# Refining a nanobody against Armadillo repeat-containing protein 1

The target was Armadillo repeat-containing protein 1, in a sequence that may represent a single domain. The site was a largely helical surface, with hydrophobic side chains and small glycines set among polar residues.

Target sequence: MASAESDALAVVTQLKELASDPMNRRAIVQDQGCLPGLILFLDHSNPQVVYAALLAIRYLAECRANREKLKEELGMMVSLQKVLDQAAGVCVRTLC

Starting nanobody (VHH): QVQLQESGGGLVQAGGSLRLSCAASGTTETPLMAGWYRQAPGKEREFVATILTSGVSNYADSVKGRFTISRDNAKNTVYLQMNSLKPEDTAVYYCAVFYYRSGGTLYWGQGTQVTVSS

Predicted starting complex, target first:
Amino acid sequence: MASAESDALAVVTQLKELASDPMNRRAIVQDQGCLPGLILFLDHSNPQVVYAALLAIRYLAECRANREKLKEELGMMVSLQKVLDQAAGVCVRTLC
Amino acid sequence: QVQLQESGGGLVQAGGSLRLSCAASGTTETPLMAGWYRQAPGKEREFVATILTSGVSNYADSVKGRFTISRDNAKNTVYLQMNSLKPEDTAVYYCAVFYYRSGGTLYWGQGTQVTVSS
Repeated sequence: MASAESDALAVVTQLKELASDPMNRRAIVQDQGCLPGLILFLDHSNPQVVYAALLAIRYLAECRANREKLKEELGMMVSLQKVLDQAAGVCVRTLC
Repeated sequence: QVQLQESGGGLVQAGGSLRLSCAASGTTETPLMAGWYRQAPGKEREFVATILTSGVSNYADSVKGRFTISRDNAKNTVYLQMNSLKPEDTAVYYCAVFYYRSGGTLYWGQGTQVTVSS
């Protein structure tokens, strides 16, 4: 039986896989729930979930047309700096 | 409370087709992500297909070209069209849906048995 940790990893893994295809990146960012969902996973206690969410965001940022929307959504967060401080060695500066 | 009702499983001969349905009740919210997973006896649960609200979808390599995931948001239902079925597709198929707004909760169905005979 799947655990709550296993469930979170399943969801964020599929978001990351979808984002890894350049053809999906605009549609994922334009979906109204995907970025907020990824940001929710950045606050997860399992570092594998956090890492997969950061990879998904990095993939989405490789599409330049997405960068303004990413800045808007990330700027609405209380602090991506808090996640960076807690995750040690994971950097979100590529989104800037 | 969100509840998922799966249907459409059963026994079918190799080469045949089945269409699985997963209807959600207890909410009017459209899920951010829906998917299908399967588990054969003695094996780990494996990913089959996923679809976002936007229609963006992905498939496991073993089912690509044979299975199609779709959704009907008006009916709050997710479908898996399974064509060209093989005995190795035999498993319990689970629907899973993820809702962002309720604090990020993933819900699972009870599973529906699919058996493909040679």

Residues are numbered sequentially along each chain, not by an antibody scheme. All structures and all shifts in binding were computed, and none was checked by experiment.

In the starting model, the binder's first hypervariable loop, CDR1, lay on target Val11, Gln14, Leu15, Gly33 and Cys34. CDR2 reached target Leu18, Asn24 and the loop residue Asp31, while CDR3 covered target Asp7, Val11, Pro36, Gly37 and Phe41. In each round a script mutated the baseline, the best design so far, and the mutations were carried forward only if the prediction improved.

## CDR3 and the flanks of CDR2

Round 1 tried T53N+G103W, and predicted binding was essentially unchanged. Binder Gly103 had only grazed target Leu40, whereas the tryptophan lay against Gly37, Leu40 and Phe41. Binder Asn53, like the threonine before it, hardly reached target Asp31. The contacts did not explain why the added packing brought no net gain.

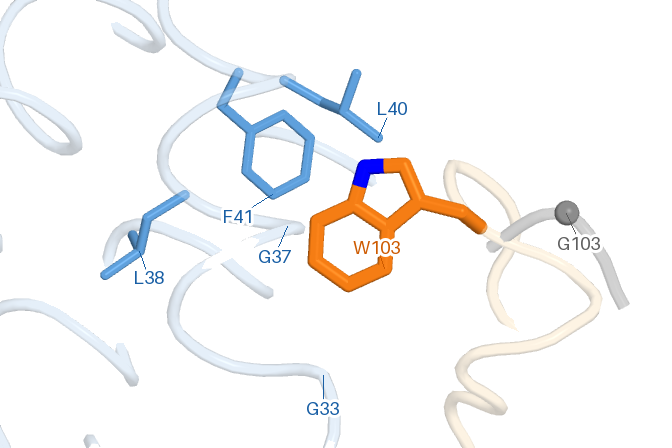
G103W near target Gly37, Leu40 and Phe41, with the old binder laid onto the new pose, the old side chain gray, the new one orange and target residues blue. These views use one predicted model apiece and draw its polar contacts as dashes; the discussion ignores those that don't recur across predictions.

With S57G+F98Y in round 2, the modelled interaction got weaker. Binder Tyr98 kept the phenylalanine's contacts with target Val11 and Phe41, and binder position 57 stayed at the fringe of target Leu18. A hydroxyl may have been costly among nonpolar neighbors, or glycine may have loosened CDR2.

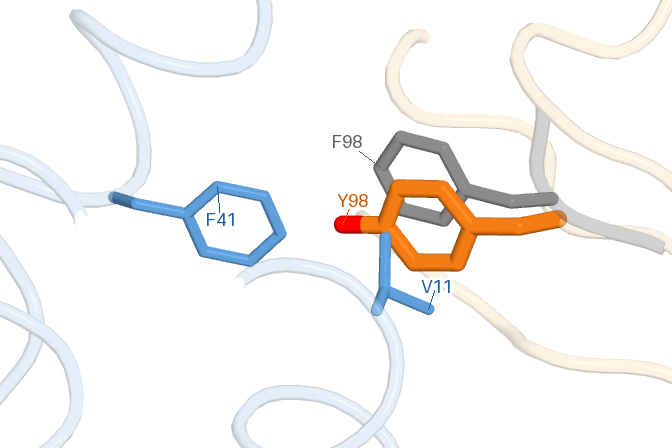
F98Y beside target Val11 and Phe41.

In round 3, S57T alone was disfavored by the calculation. Binder Ser57 had only brushed target Leu18, yet the threonine variant could not be placed reliably. So marginal a contact did not account for the result.

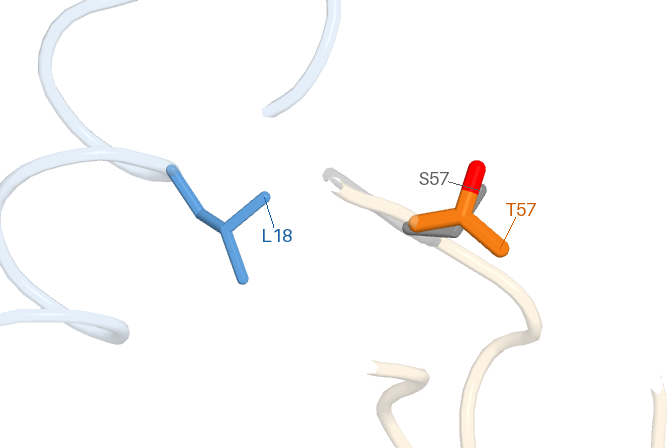
S57T beside target Leu18.

Round 4 introduced F98I, and predicted binding was greatly reduced. Binder Phe98 had rested against target Val11 and Phe41, and the variant gave no dependable complex. Isoleucine is also hydrophobic, so the reach and flat shape of the ring probably mattered.

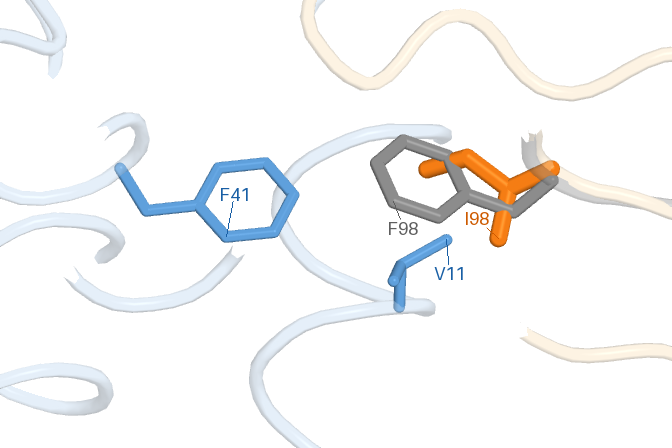
F98I with target Val11 and Phe41.

L52M+S54F, in round 5, was expected to give a much weaker binder. Binder Leu52 had nestled against target Leu18 and Cys34, while the backbone of binder Ser54 hydrogen-bonded to target Asp31. No trustworthy pose emerged. Flexible methionine may have fitted less well, or phenylalanine may have crowded the acidic loop.

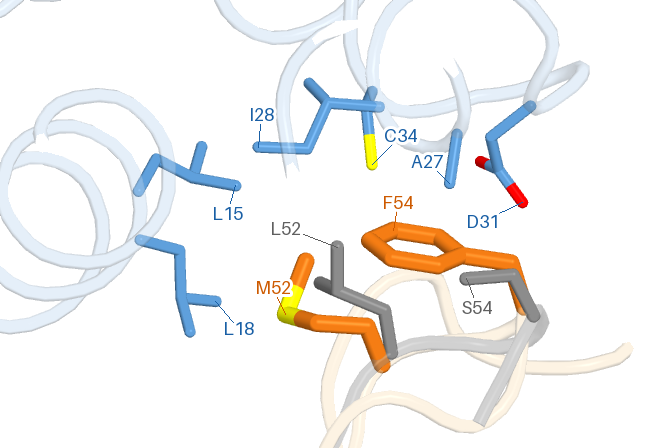
L52M+S54F among target Leu18, Ile28, Asp31 and Cys34.

## Where CDR1 and CDR3 meet the helices

In round 6, M33Y+G103Y made the modelled interaction far weaker. Binder Met33 had lain across target Val11, Gln14 and Leu15, with binder Gly103 just reaching target Leu40, and the variant's placement was uncertain. Because position 103 had accommodated tryptophan in round 1, a rigid ring at 33 was the likelier cause, though it was not tested alone.

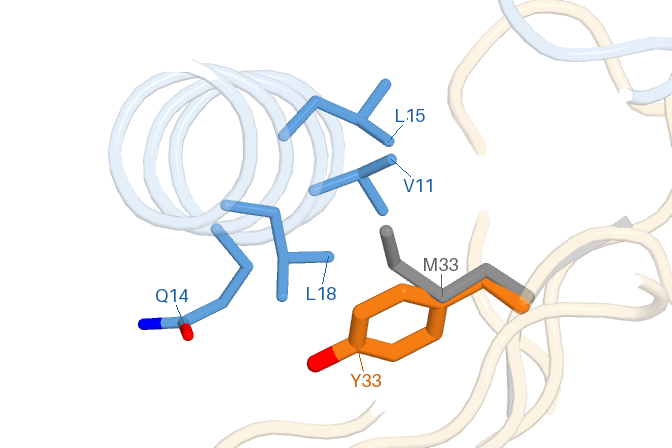
M33Y facing target Val11, Gln14, Leu15 and Leu18.

Round 7 brought M33L+Y100V, and predicted binding improved. Binder Leu33 retained contact with target Val11 but gave up Gln14 and Leu15. Binder Val100 sat on target Pro36 and Gly37, as the tyrosine had. Compact hydrophobic side chains may have settled more easily against the helices, but neither mutation could be credited separately. Both entered the baseline.

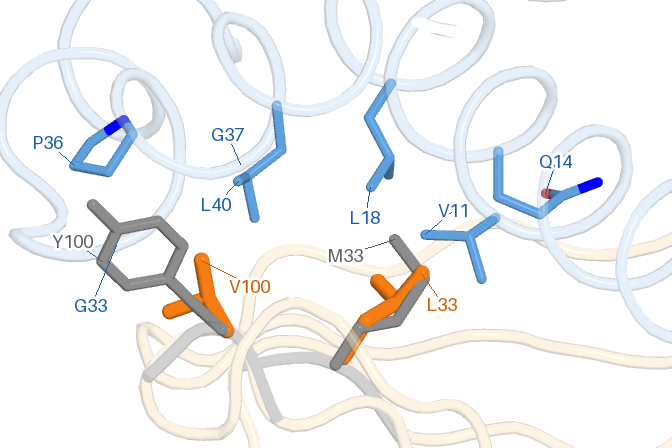
M33L+Y100V with target Val11, Gln14, Pro36 and Gly37.

## Around target Asp31 and Leu18

The calculation disfavored T50I+T53K in round 8. Binder Thr50 had contacted target Gln14 and Leu18, but isoleucine kept only Gln14. Binder position 53, previously just within reach of the target loop, now hydrogen-bonded through its backbone to target Asp31 and also bonded to the backbone of target Gln32. Binder Ser54 gained a bond to that aspartate too. Such bonds compete with water and may not have repaid poorer packing.

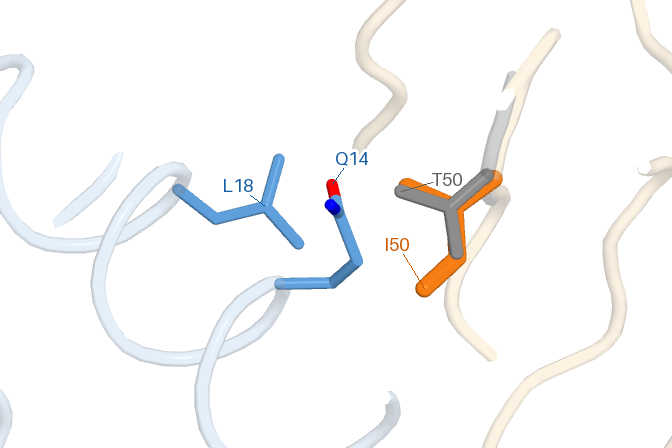
T50I next to target Gln14 and Leu18.

L32N+S54G left predicted binding about the same in round 9. Binder Leu32 had covered target Gly33 and Cys34, whereas asparagine only skimmed Gly33, and binder Leu33 lost target Val11. Binder Gly54 preserved the backbone hydrogen bond to target Asp31, which needs no side chain, and binder Thr53 formed a similar bond. Gains and losses may have cancelled, and the baseline stood.

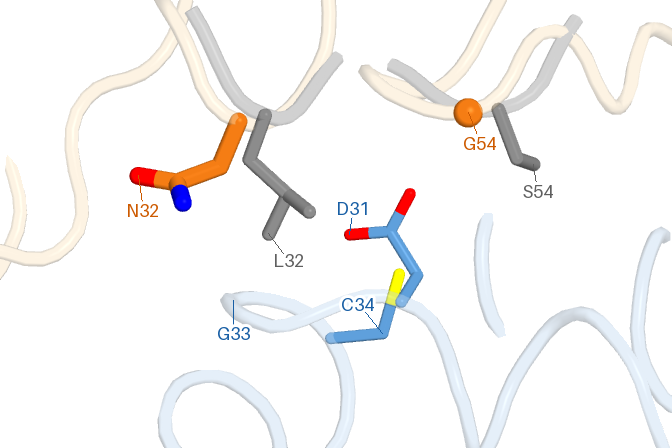
L32N+S54G near target Asp31, Gly33 and Cys34.

Round 10 tested V56F, and the modelled interaction got much weaker. Binder Val56 had leaned on target Asn24, and with phenylalanine no convincing arrangement was found. This single mutation suggested limited room for a ring there.

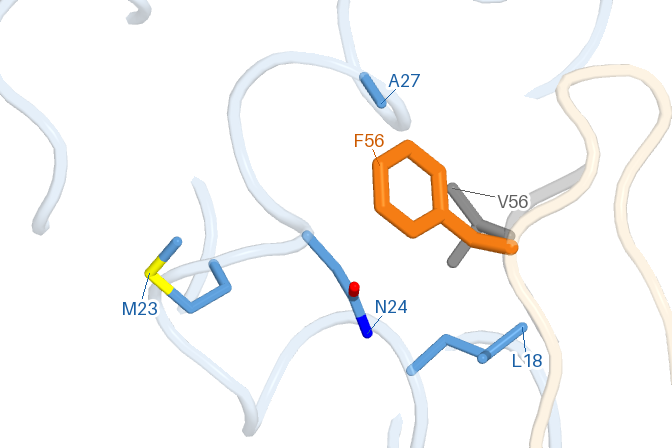
V56F among target Leu18, Met23, Asn24 and Ala27.

In round 11, L33K+L52F was strongly disfavored by the calculation. In the baseline, binder Leu33 touched target Val11, and binder Leu52 sat among target Leu18, Ile28 and Cys34. The variant's contacts could not be established. A charge beside the valine, excess bulk in the hydrophobic cluster, or both could have been responsible.

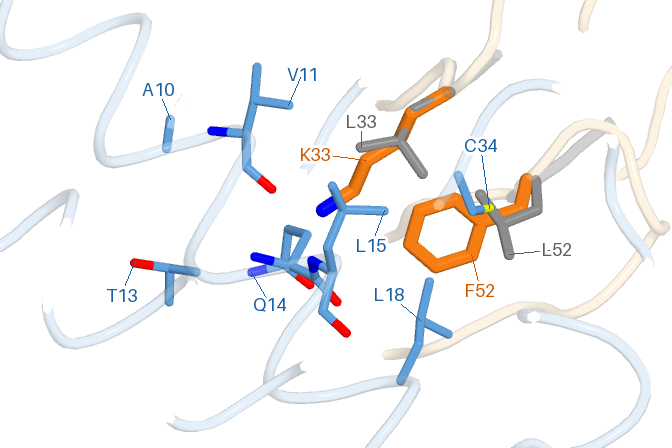
L33K+L52F laid onto the earlier design's pose, with target Val11, Gln14, Leu18 and Cys34.

Round 12 combined L52E+L106Y, and predicted binding fell sharply. Binder Leu52 had occupied that same cluster, and binder Leu106 had rested on target Asp7 and Val11. The variant lacked a reliable pose. Burying a carboxylate among nonpolar groups is usually expensive, although the larger tyrosine might also have interfered.

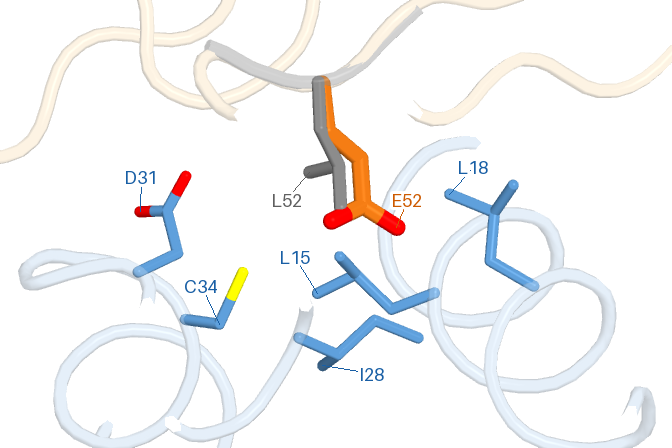
L52E laid onto the earlier design's pose, near target Leu18, Ile28, Asp31 and Cys34.

The round 13 variant, L52V+V100N, was expected to be a weaker binder. The shorter binder Val52 kept target Cys34 but lost Leu18 and Ile28. Binder Asn100 traded packing against target Pro36 and Gly37 for a hydrogen bond to the backbone of target Gly33. Binder Thr53 and Ser54 gained contacts with target Asp31, while binder Leu33 left target Val11. As in round 8, new hydrogen bonds apparently did not make up for lost hydrophobic contact.

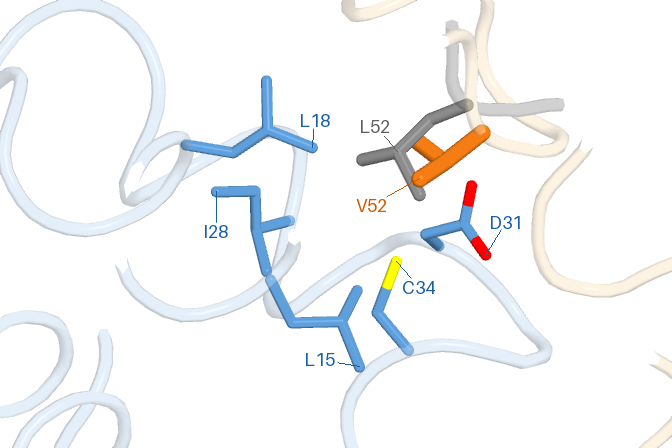
L52V with target Leu18, Ile28 and Cys34.

For S54D+F98Y in round 14, predicted binding was greatly reduced. The baseline had the backbone of binder Ser54 bonded to target Asp31, and binder Phe98 against target Val11 and Phe41. The variant's geometry was unresolved. Repulsion between the new aspartate and the target's was plausible, and F98Y, also present in round 2, may have contributed.

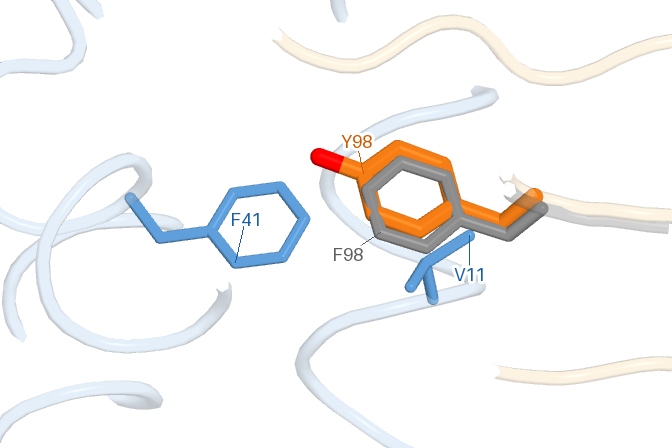
F98Y shown with target Val11 and Phe41.

## CDR1 over target Gly33 and Cys34

Round 15 paired L32Y+V100A, which the calculation strongly disfavored. Binder Leu32 had covered target Gly33 and Cys34, and binder Val100 had covered target Pro36 and Gly37. With no credible model of the new complex, the cause stayed open: alanine may have been too small, or the tyrosine poorly accommodated.

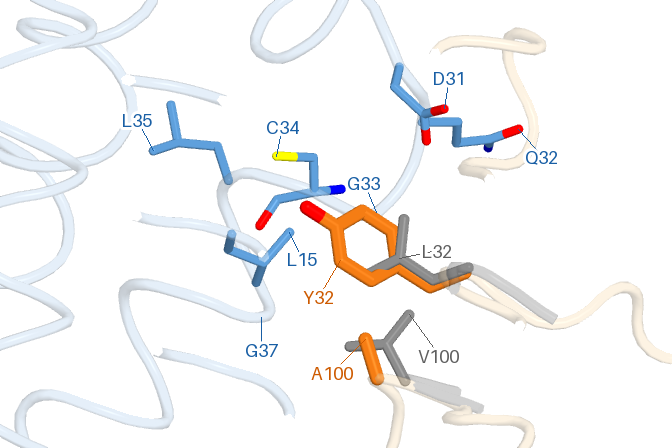
L32Y+V100A near target Leu15, Asp31, Gly33, Cys34 and Gly37.

With L32F alone in round 16, the modelled interaction got stronger. Binder Phe32 kept target Gly33 and Cys34 and extended to Leu15 and Asp31, while binder Thr53 and Ser54 gained hydrogen bonds to that aspartate. In exchange, binder Leu33 lost target Val11, binder Leu52 lost target Cys34, and binder Trp108 lost its hydrogen bond to target Asp7.

The flat ring probably covered this surface more fully, since a glycine leaves the target backbone open to close approach. That pointed to the hydroxyl or the alanine, rather than the ring itself, as the difficulty in round 15. L32F joined the baseline.

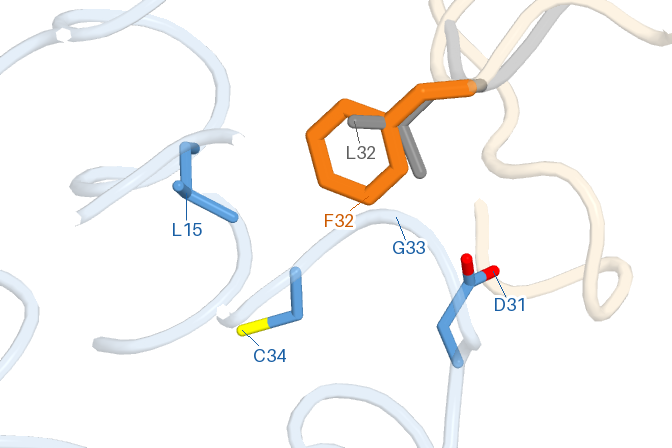
L32F against target Leu15, Asp31, Gly33 and Cys34.

## CDR2 and the margins of the interface

Round 17 introduced P31A+N58R, and the variant was expected to be a stronger binder. Binder Asn58 had contacted target Leu18. Arginine kept that contact, lay along target Glu17 and hydrogen-bonded to target Gln14, while binder Val56 lost a contact with target Ala27. A long, positive side chain plausibly suited a leucine bordered by polar and acidic residues. Binder position 31 had no persistent target contact before or after, but removing proline could have altered CDR1, so the credit could not be divided. Both mutations were carried forward.

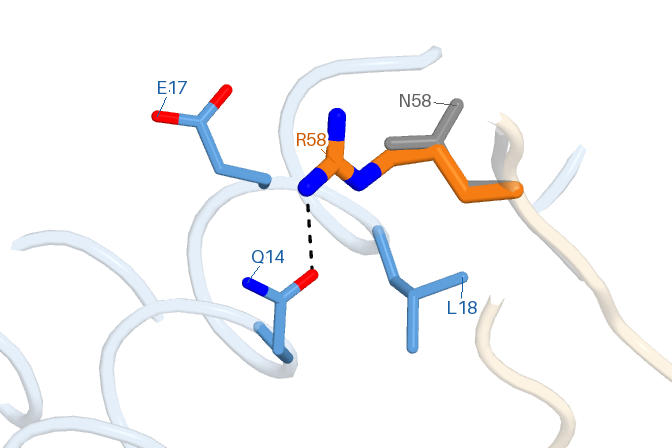
N58R alongside target Gln14, Glu17 and Leu18.

After R101G in round 18, predicted binding was effectively unchanged. Neither arginine nor glycine at this binder position engaged the target steadily. Binder Val100 lost contact with target Gly37 at no evident cost, and the mutation was not kept.

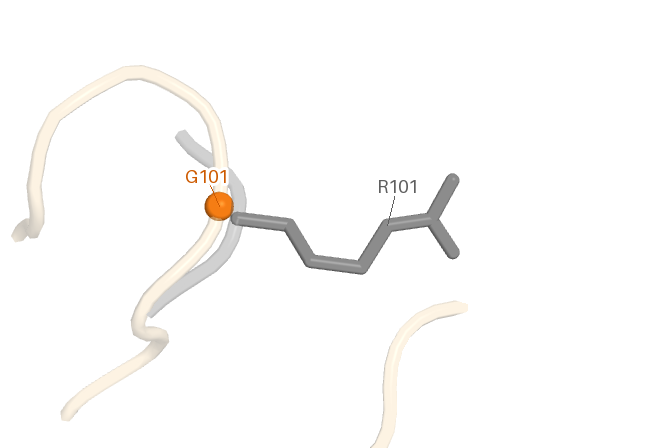
R101G, with no target residue close enough to be drawn.

In round 19, L52F+V56M made the modelled interaction much weaker. Binder Leu52 had fitted against target Leu18 and Ile28, and binder Val56 against target Asn24. The variant could not be positioned with confidence. Both replacements were larger, so crowding was a reasonable inference, consistent with rounds 10 and 11.

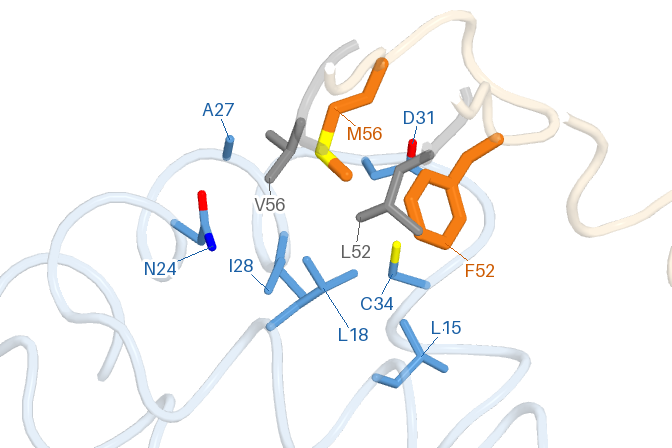
L52F+V56M among target Leu18, Asn24, Ala27 and Ile28.

## The interface as a whole

The best design was the round 17 baseline, carrying P31A+L32F+M33L+N58R+Y100V. Its predicted binding was greatly improved over the start, and its interface was modelled with confidence.

Final nanobody: QVQLQESGGGLVQAGGSLRLSCAASGTTETAFLAGWYRQAPGKEREFVATILTSGVSRYADSVKGRFTISRDNAKNTVYLQMNSLKPEDTAVYYCAVFYVRSGGTLYWGQGTQVTVSS

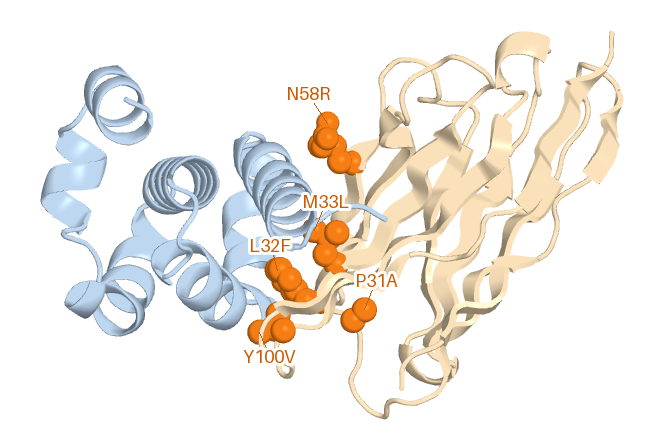
The final complex, with the target pale blue, the binder pale orange and side chains that differ from the start as orange spheres.

Against this target, the predictions favored closely fitted hydrophobic side chains. These were binder Phe32 over target Leu15, Gly33 and Cys34, binder Leu52 against target Leu18 and Ile28, and binder Phe98 against target Val11 and Phe41. Compact valines suited binder position 56, beside target Asn24, and position 100, over target Pro36, Gly37 and Leu40. Binder Leu33 arrived together with Val100 but ended without a steady contact. Binder Phe47, Thr50 and Leu106 completed the packing, though none was tested alone.

At the polar borders, the favored design held target Asp31 through binder Thr53 and Ser54, largely by their backbones, and stretched binder Arg58 toward target Gln14 and Glu17.

The calculations disfavored variants that replaced binder Leu52 or Phe98, enlarged position 56, altered Ser57, put tyrosine or lysine at 33, or put phenylalanine or aspartate at 54. Many of these cautions came from paired mutations and were less certain than the single changes at 56, 57 and 98. Overall, the predictions favored preserving the hydrophobic fit, especially around target Leu18, over trading it for extra hydrogen bonds.